# Shaping a nanobody against a Corynebacterium DUF3107 protein

Our target is a DUF3107 domain-containing protein from Corynebacterium, possibly just one domain of it: MQIKIGFTHNTRELQITSEKTQDEVLDQVRSFLADTNPAGTLELEGLKGTRHIVLREHVAYVEVGSASQGTVGFL

Our starting nanobody, numbered sequentially like the target, is: QVQLVESGGGLVQAGGSLRLSCAASGRSSSLFAMGWFRQAPGKEREIVGAINVLTDRTYYADSVRGRVTISRDYAQNTVYLQMNSLKPEDTAVYYCAASSRLFLRIQTKPDEYDYWGQGTQVTVSS

Backbone model:
């Protein structure tokens, strides 16, 4: 399952491949979006136990379950 | 693939009410933001209101605030725009839009939405 994070200061997205279910990731994202603490973070687990930590103030958007919209070659 | 279908438009007298509906089909489980836009003749498409369906946070443009309400039906994958106290200046084509991207700020710009319906005409007569 694919997660994409867009940033306010950078056009490049962070792409994370997660072994978690969409529902599990959406619960984390819901909590992240509902909290307004500018010092808050979103931590997502990628493959091979990697962890990705992003600051709320740097995040423009999150996209969950985007594998079907990702790198498909046909436009 | 997502399809959005608006319904509920028509002719209404000033002061009247109208409820627009937007039904999503296809892979709608990946849609987390929905918005209502409108475009009057000779004007740019503008936001009317938006909802983040993951958090239920809503936004309404100043031009309609207090007169419109967005609600949704999770079971039918449908979003509604209730419009009250309609004025002739509300005459426009109304569009439903949706996005799989969830912005931390309210999504008010058309390019922040990936899917669009065909539009439904609302005409408010005096």
């Amino acid at each position: 399952m694919q997660i994409k994070i867009g940033f306010t200061h950078n056009t490049r997205e962070l792409q994370i491949t997660s072994e978690k279910t969409q529902d599990e990731v959406l619960d984390q994202v819901r909590s992240f979006l509902a909290d307004t603490n500018p010092a808050g973070t979103l931590e997502l687990e990628g493959l091979k136990g990697t962890r990705h930590i992003v600051l709320r103030e740097h995040v423009a958007y999150v996209e969950v379950g985007s594998a079907s919209q990702g790198t498909v070659g046909f436009l | 693939q997502v399809q959005l279908v608006e319904s509920g438009g028509g002719l209404v007298q000033a002061g009247g009410s109208l409820r627009l509906s937007c039904a999503a089909s296809g892979r709608s489980s990946s849609l987390f933001a929905m918005g209502w836009f409108r475009q009057a003749p000779g004007k740019e498409r503008e936001i009317v209101g938006a909802i983040n369906v993951l958090t239920d946070r809503t936004y309404y443009a100043d031009s309609v605030r207090g007169r419109v309400t967005i609600s949704r039906d999770y079971a039918q994958n449908t979003v509604y725009l209730q419009m009250n106290s309609l004025k002739p200046e509300d005459t426009a084509v109304y569009y439903c839009a949706a996005s799989s991207r969830l912005f931390l700020r309210i999504q008010t710009k058309p390019d922040e939405y990936d899917y669009w319906g065909q539009g439904t005409q609302v005409t408010v007569s005096s």

Every structure and binding change here is a computational prediction, and none is measured.

## 1. T55V

Variant T55V has far lower predicted affinity than the starting design, our first template. In the template, T55 of the binder's CDR2 rests against L33 on a target helix. Valine is nearly the same shape, with a methyl in place of the hydroxyl, yet the model finds no reliable pose for it. Perhaps the hydroxyl supports the loop or suits a partly exposed site, though the contacts don't say. We keep threonine.

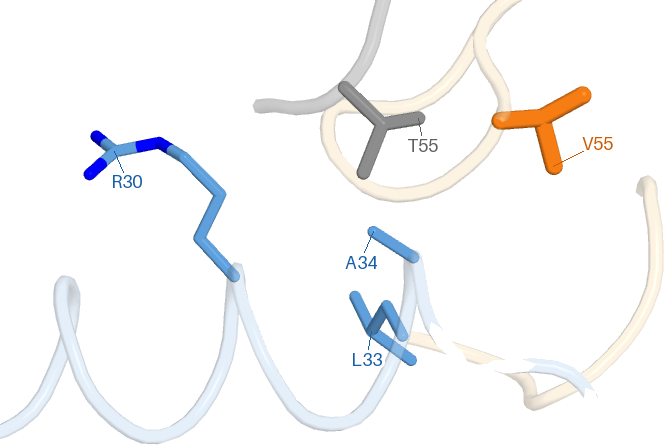
T55V near target R30, L33 and A34, with the variant laid onto the earlier pose, the old side chain gray, the new one orange and target residues blue. Dashes in these pictures mark polar contacts in a single prediction; the text goes by what most predictions agree on, which may be fewer bonds.

## 2. R27H, L102V and F103Y

With R27H, L102V and F103Y in place, predicted binding rises. In CDR3, V102 keeps leucine's contact with target L33 and its backbone hydrogen bond to V62 on a target strand. Y103 lies against target Y61, as phenylalanine did. Position 27, in CDR1, only grazes the target before and after, while binder L54 gives up target R30 and picks up L33.

So the hydrophobic and aromatic contacts survive, but we can't tell which mutation earns the gain. All three enter the template.

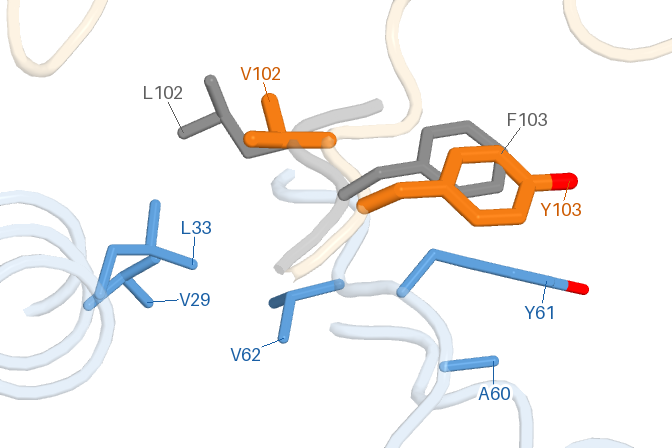
L102V and F103Y with target V29, L33, A60, Y61 and V62.

## 3. S29I and R57W

The pair S29I and R57W appears highly detrimental to predicted binding. Binder R57, in CDR2, donates a hydrogen bond to the backbone of target L33, whereas tryptophan makes no lasting contact. Position 29, in CDR1, loses its faint touch on the target.

The pose moves. Binder L31 reaches target Q22, L26 and V64, but binder F32, R101 and V102 let go of target L26, E63 and L33, respectively. That looks like a poor exchange, and the template stays.

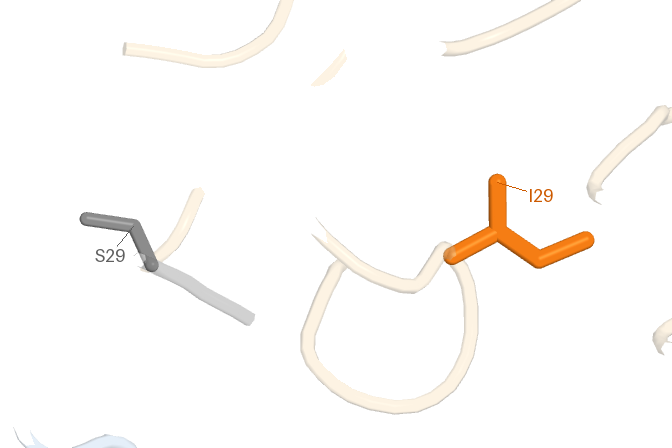
S29I, with the old binder laid onto the new pose and no target residue close enough to draw.

## 4. I106P

Probably, I106P leaves the binder holding the target more tightly, according to the model. Notice that neither residue at this CDR3 position makes a stable target contact, although the pose changes. Proline restricts the backbone, so it may steady the neighboring stretch that pairs with the target's strand. That is an inference, since no direct contact explains the gain. We carry P106 forward.

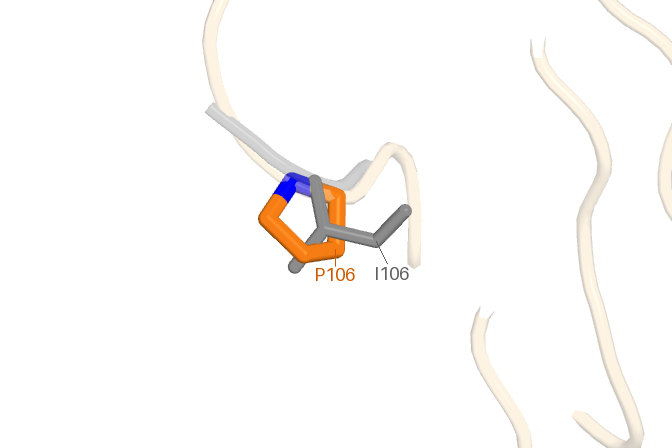
I106P, with no target residue close enough to draw.

## 5. S29H, S30D and L104V

Predicted binding after S29H, S30D and L104V is about the same. In the template, binder L104 nestles among target F32, L33, R56 and V59. The shorter valine reaches only V59, but keeps the backbone hydrogen bond to target A60.

In CDR1, H29 loses a light touch on target Q22, and D30 gives up serine's hydrogen bonds to Q22 and the S66 backbone. Binder T55 gains target A34. These contacts may be dispensable, or the effects may cancel. We leave the template alone.

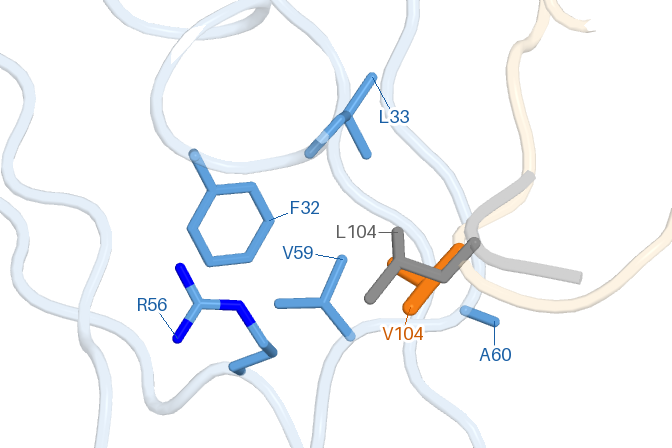
L104V with target F32, L33, R56, V59 and A60.

## 6. S29R, N52D and L54Q

Consider S29R, N52D and L54Q, which together greatly worsen predicted binding. No credible pose emerges. In the template, binder L54 lies against target L26 and L33, and its backbone hydrogen-bonds to R30. Binder S29 and N52 merely brush target Q22 and L33.

A polar glutamine beside those leucines is a plausible culprit, but the variant also brings two new charges, and we can't separate their effects. We take none of them.

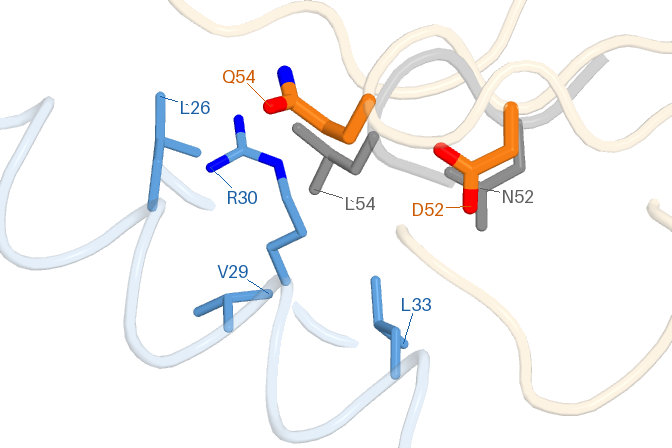
L54Q and N52D near target L26, V29, R30 and L33, with the variant laid onto the earlier pose.

## 7. S30D and Q107T

Variant S30D with Q107T has higher predicted affinity than the template. Again D30 loses serine's hydrogen bonds and only skims target Q22. Position 107, in CDR3, has no persistent contact either way.

Now look at how the binder resettles. Its V102 meets target V29, and its R105 hydrogen-bonds to the backbone of target V59. Its L54 leaves target L26 and L33 and trades its backbone bond to R30 for packing against that residue. The gain may come from this new seating, though we can't credit either mutation alone. Both join the template.

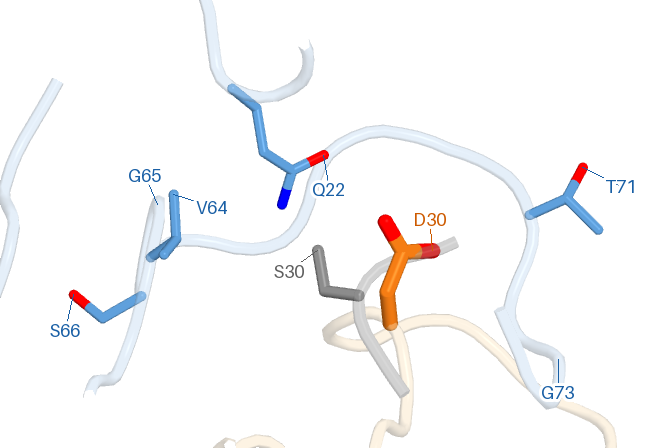
S30D with target Q22, V64, G65, S66, T71 and G73.

## 8. V102N and R105F

With V102N and R105F in place, predicted binding falls sharply, and the model cannot place the binder with confidence. Asparagine puts a polar amide where valine meets the hydrophobic target V29. Phenylalanine has no side-chain donor to replace arginine's bond to the target V59 backbone. Either mismatch could be responsible, and we keep the template.

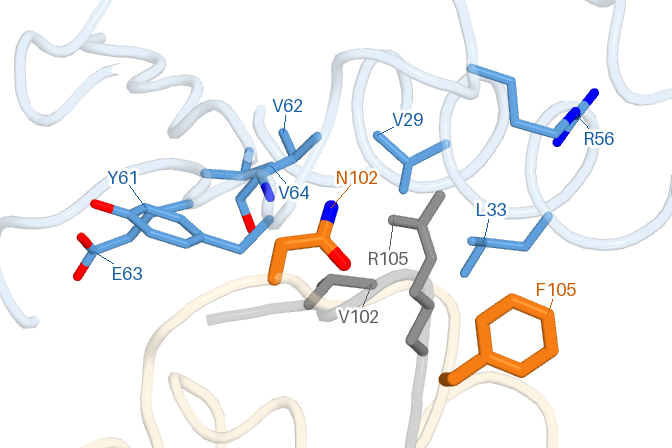
V102N and R105F near target V29, L33, R56, Y61, V62, E63 and V64, with the variant laid onto the earlier pose.

## 9. R105S

R105S appears detrimental to binding in the prediction. The hydrogen bond to the target V59 backbone disappears, serine finds no regular partner, and the pose shifts. Because this is a single mutation, we learn that arginine itself matters here. Serine can donate a hydrogen bond too, but presumably lacks the reach. R105 stays.

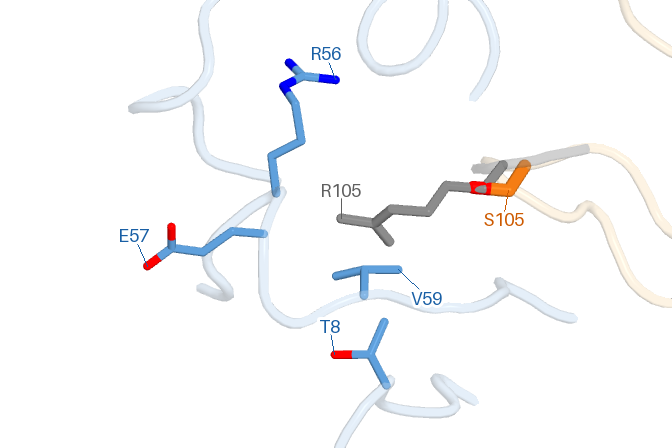
R105S with target T8, R56, E57 and V59.

## 10. A98I and S100H

Probably, A98I with S100H leaves the binder holding the target far less tightly, the model suggests. Both are in CDR3, where position 98 makes no sustained target contact in either form. The small S100 hydrogen-bonds to target E63, while the larger histidine only grazes V62 and E63.

Binder R101 gains salt bridges to target E13 and E63, and L54 moves from target R30 to L33. But V102 loses target V29, and R105 loses its hydrogen bond. New salt bridges, then, don't guarantee a better prediction. The template stands.

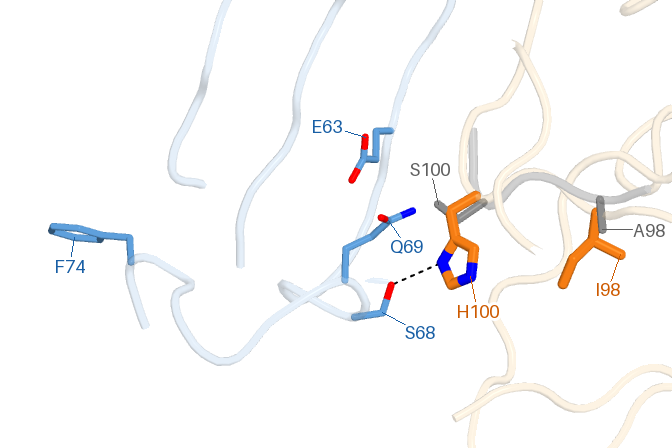
S100H and A98I with target E63, S68, Q69 and F74.

## 11. V53A and T55Y

Predicted binding after V53A and T55Y is much weaker. You might not guess it from the contacts. In CDR2, Y55 keeps target L33 and adds A34, while A53 reaches target L75, which valine did not. Binder D30, L31 and R72 also engage the target's C-terminal tail.

Those additions don't explain the loss, although a chain end may be too mobile to offer much. We retain V53 and T55.

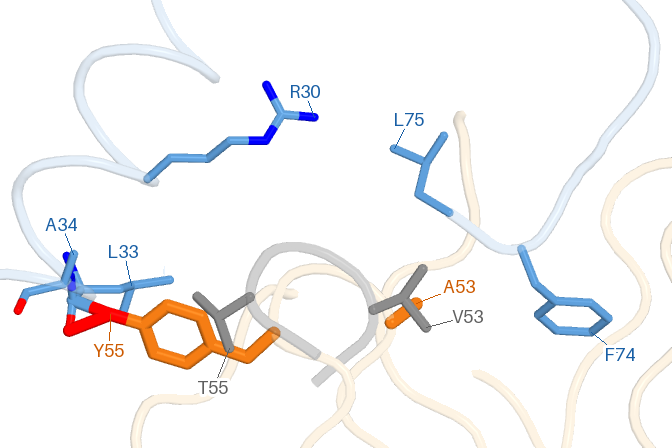
T55Y and V53A with target R30, L33, A34, F74 and L75.

## 12. D30N, L104Y and R105K

Consider D30N, L104Y and R105K, which together make predicted binding much worse. N30 brushes target Q22, just as aspartate does. Y104 keeps target L33 and the A60 backbone bond, but exchanges target F32 and V59 for R56. K105 keeps the positive charge yet loses the V59 bond, only skimming target A60.

In the altered pose, binder R101 forms a salt bridge with target E63, V102 slides from target V29 to L33, and L54 leaves target R30. Tyrosine may be too large for leucine's niche, but lysine could also contribute. Nothing carries forward.

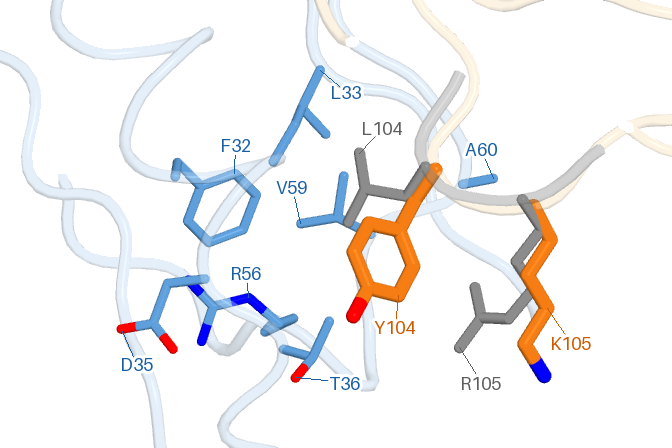
L104Y and R105K with target F32, L33, D35, T36, R56, V59 and A60.

## 13. V102M and R105Q

Variant V102M with R105Q has far lower predicted affinity than the template. Methionine keeps the backbone bond to target V62 and spreads across target L26, V29, L33, V62 and V64. Meanwhile, Q105 loses the V59 bond without finding another partner, and the pose moves.

We have seen that replacing R105 can hurt on its own, so we can't simply blame methionine. Its broader contact does not rescue this pair, and the template stays.

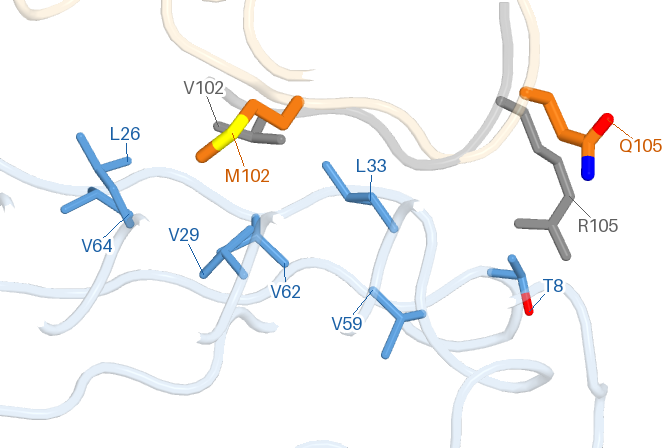
V102M and R105Q with target T8, L26, V29, L33, V59, V62 and V64.

## 14. L31V, R57L and L104Y

With L31V, R57L and L104Y in place, predicted binding drops steeply, and no dependable pose is found. In the template, binder L31 has no regular target contact, and R57 only lightly touches target L33 and A34. That makes crowding by Y104, among target F32, L33 and V59, the natural suspect, though again it is not tested alone. We keep the template.

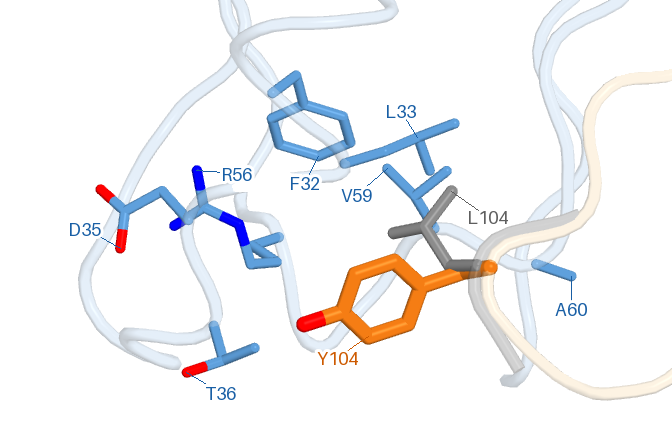
L104Y with target F32, L33, D35, T36, R56, V59 and A60.

## 15. L31H, F32V and R101T

The combination of L31H, F32V and R101T appears strongly detrimental to predicted binding. Binder F32, in CDR1, leans on target L26, which the smaller valine hardly reaches. T101 still meets target Y61 and E63, but without arginine's positive charge beside the glutamate. Position 31 remains without a firm contact.

As the pose changes, binder S29 gains target Q22 and V64, and L54 gains L33. However, S100 and R105 lose their side-chain hydrogen bonds, and V102 leaves target V29. The weakened CDR3 grip may explain the result, and we pass on all three.

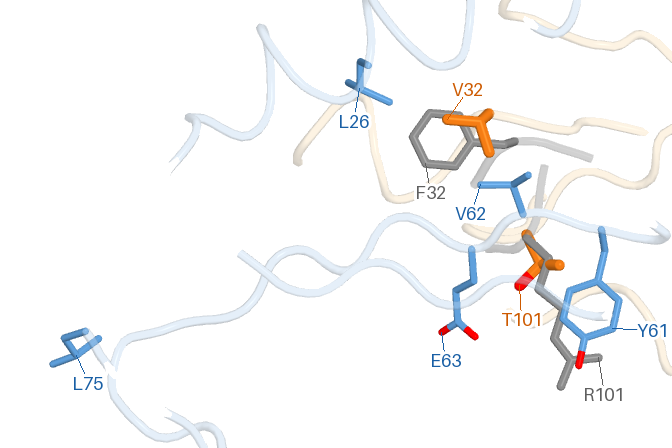
R101T and F32V with target L26, Y61, V62, E63 and L75.

## 16. L104W

Probably, L104W leaves the binder holding the target far less tightly, as the model yields no trustworthy pose. Here position 104 changes alone. Leucine fits among target F32, L33 and V59 while its backbone pairs with A60, and tryptophan is likely too bulky to do both. That reading agrees with the poor tyrosine variants and with the tolerated one containing valine. L104 stays.

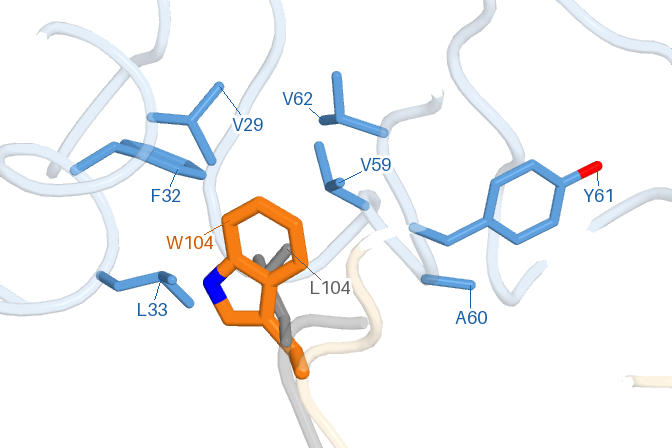
L104W with target V29, F32, L33, V59, A60, Y61 and V62.

## 17. G26A and L31G

Predicted binding after G26A and L31G is much weaker. Neither CDR1 position holds the target steadily in the template, and afterward G31 just grazes target L26. Yet the pose shifts: binder L54 and V102 gain target L33, while V102 loses V29 and R105 loses its V59 bond.

Removing one glycine and introducing another may change the loop's shape or flexibility, an effect the contacts can't confirm. The template is unchanged.

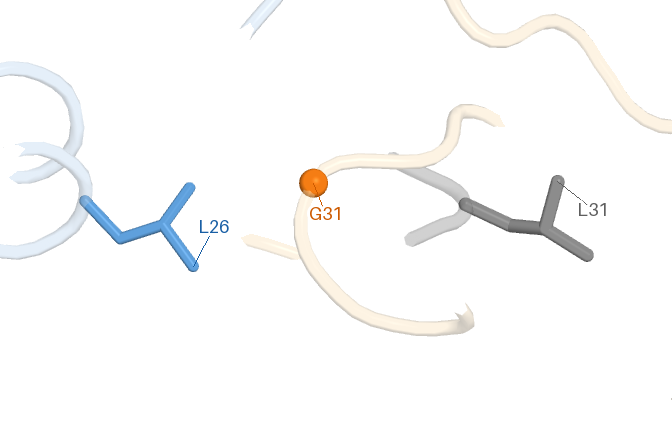
L31G near target L26, with the old binder laid onto the new pose.

## What this target wants

The best design is variant 7, carrying R27H, S30D, L102V, F103Y, I106P and Q107T. It has a confidently modelled interface and is predicted to bind far better than the start.

Its sequence is: QVQLVESGGGLVQAGGSLRLSCAASGHSSDLFAMGWFRQAPGKEREIVGAINVLTDRTYYADSVRGRVTISRDYAQNTVYLQMNSLKPEDTAVYYCAASSRVYLRPTTKPDEYDYWGQGTQVTVSS

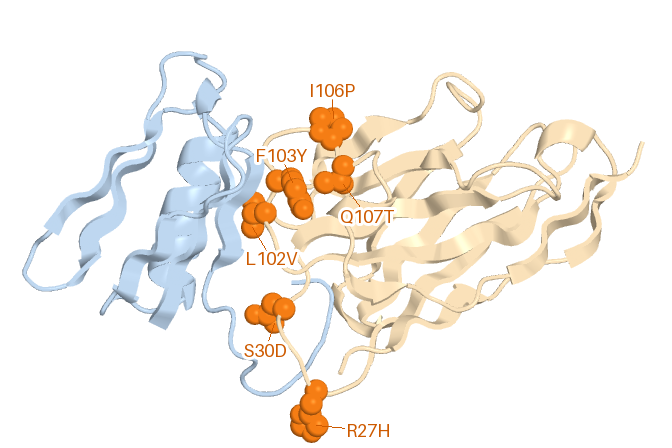
The final complex, with the target pale blue, the binder pale orange and side chains that differ from the start as orange spheres.

The predictions favor a CDR3 that pairs with the target's strand, through backbone bonds from binder 102 to V62 and from 104 to A60. Those positions suit moderate aliphatic side chains: valine against target V29, and leucine among target F32, L33 and V59. Around them, the favored design has a small hydrogen-bonding serine at 100 for target E63, arginine at 101 along Y61 and E63, an aromatic ring at 103 against Y61, and arginine at 105 reaching the V59 backbone.

Along the target helix, binder F32 covers L26, L54 meets R30, and T55 rests on L33. Away from direct contact, the predictions favor proline at 106 and the pairing of D30 with T107.

They argue against bulky rings at 104, replacing R105, and even the conservative T55V. Variants with polar residues at 54 or 102 also fare poorly, though always alongside other mutations. Finally, extra contacts are not enough here, since several variants gain them and still lose predicted affinity.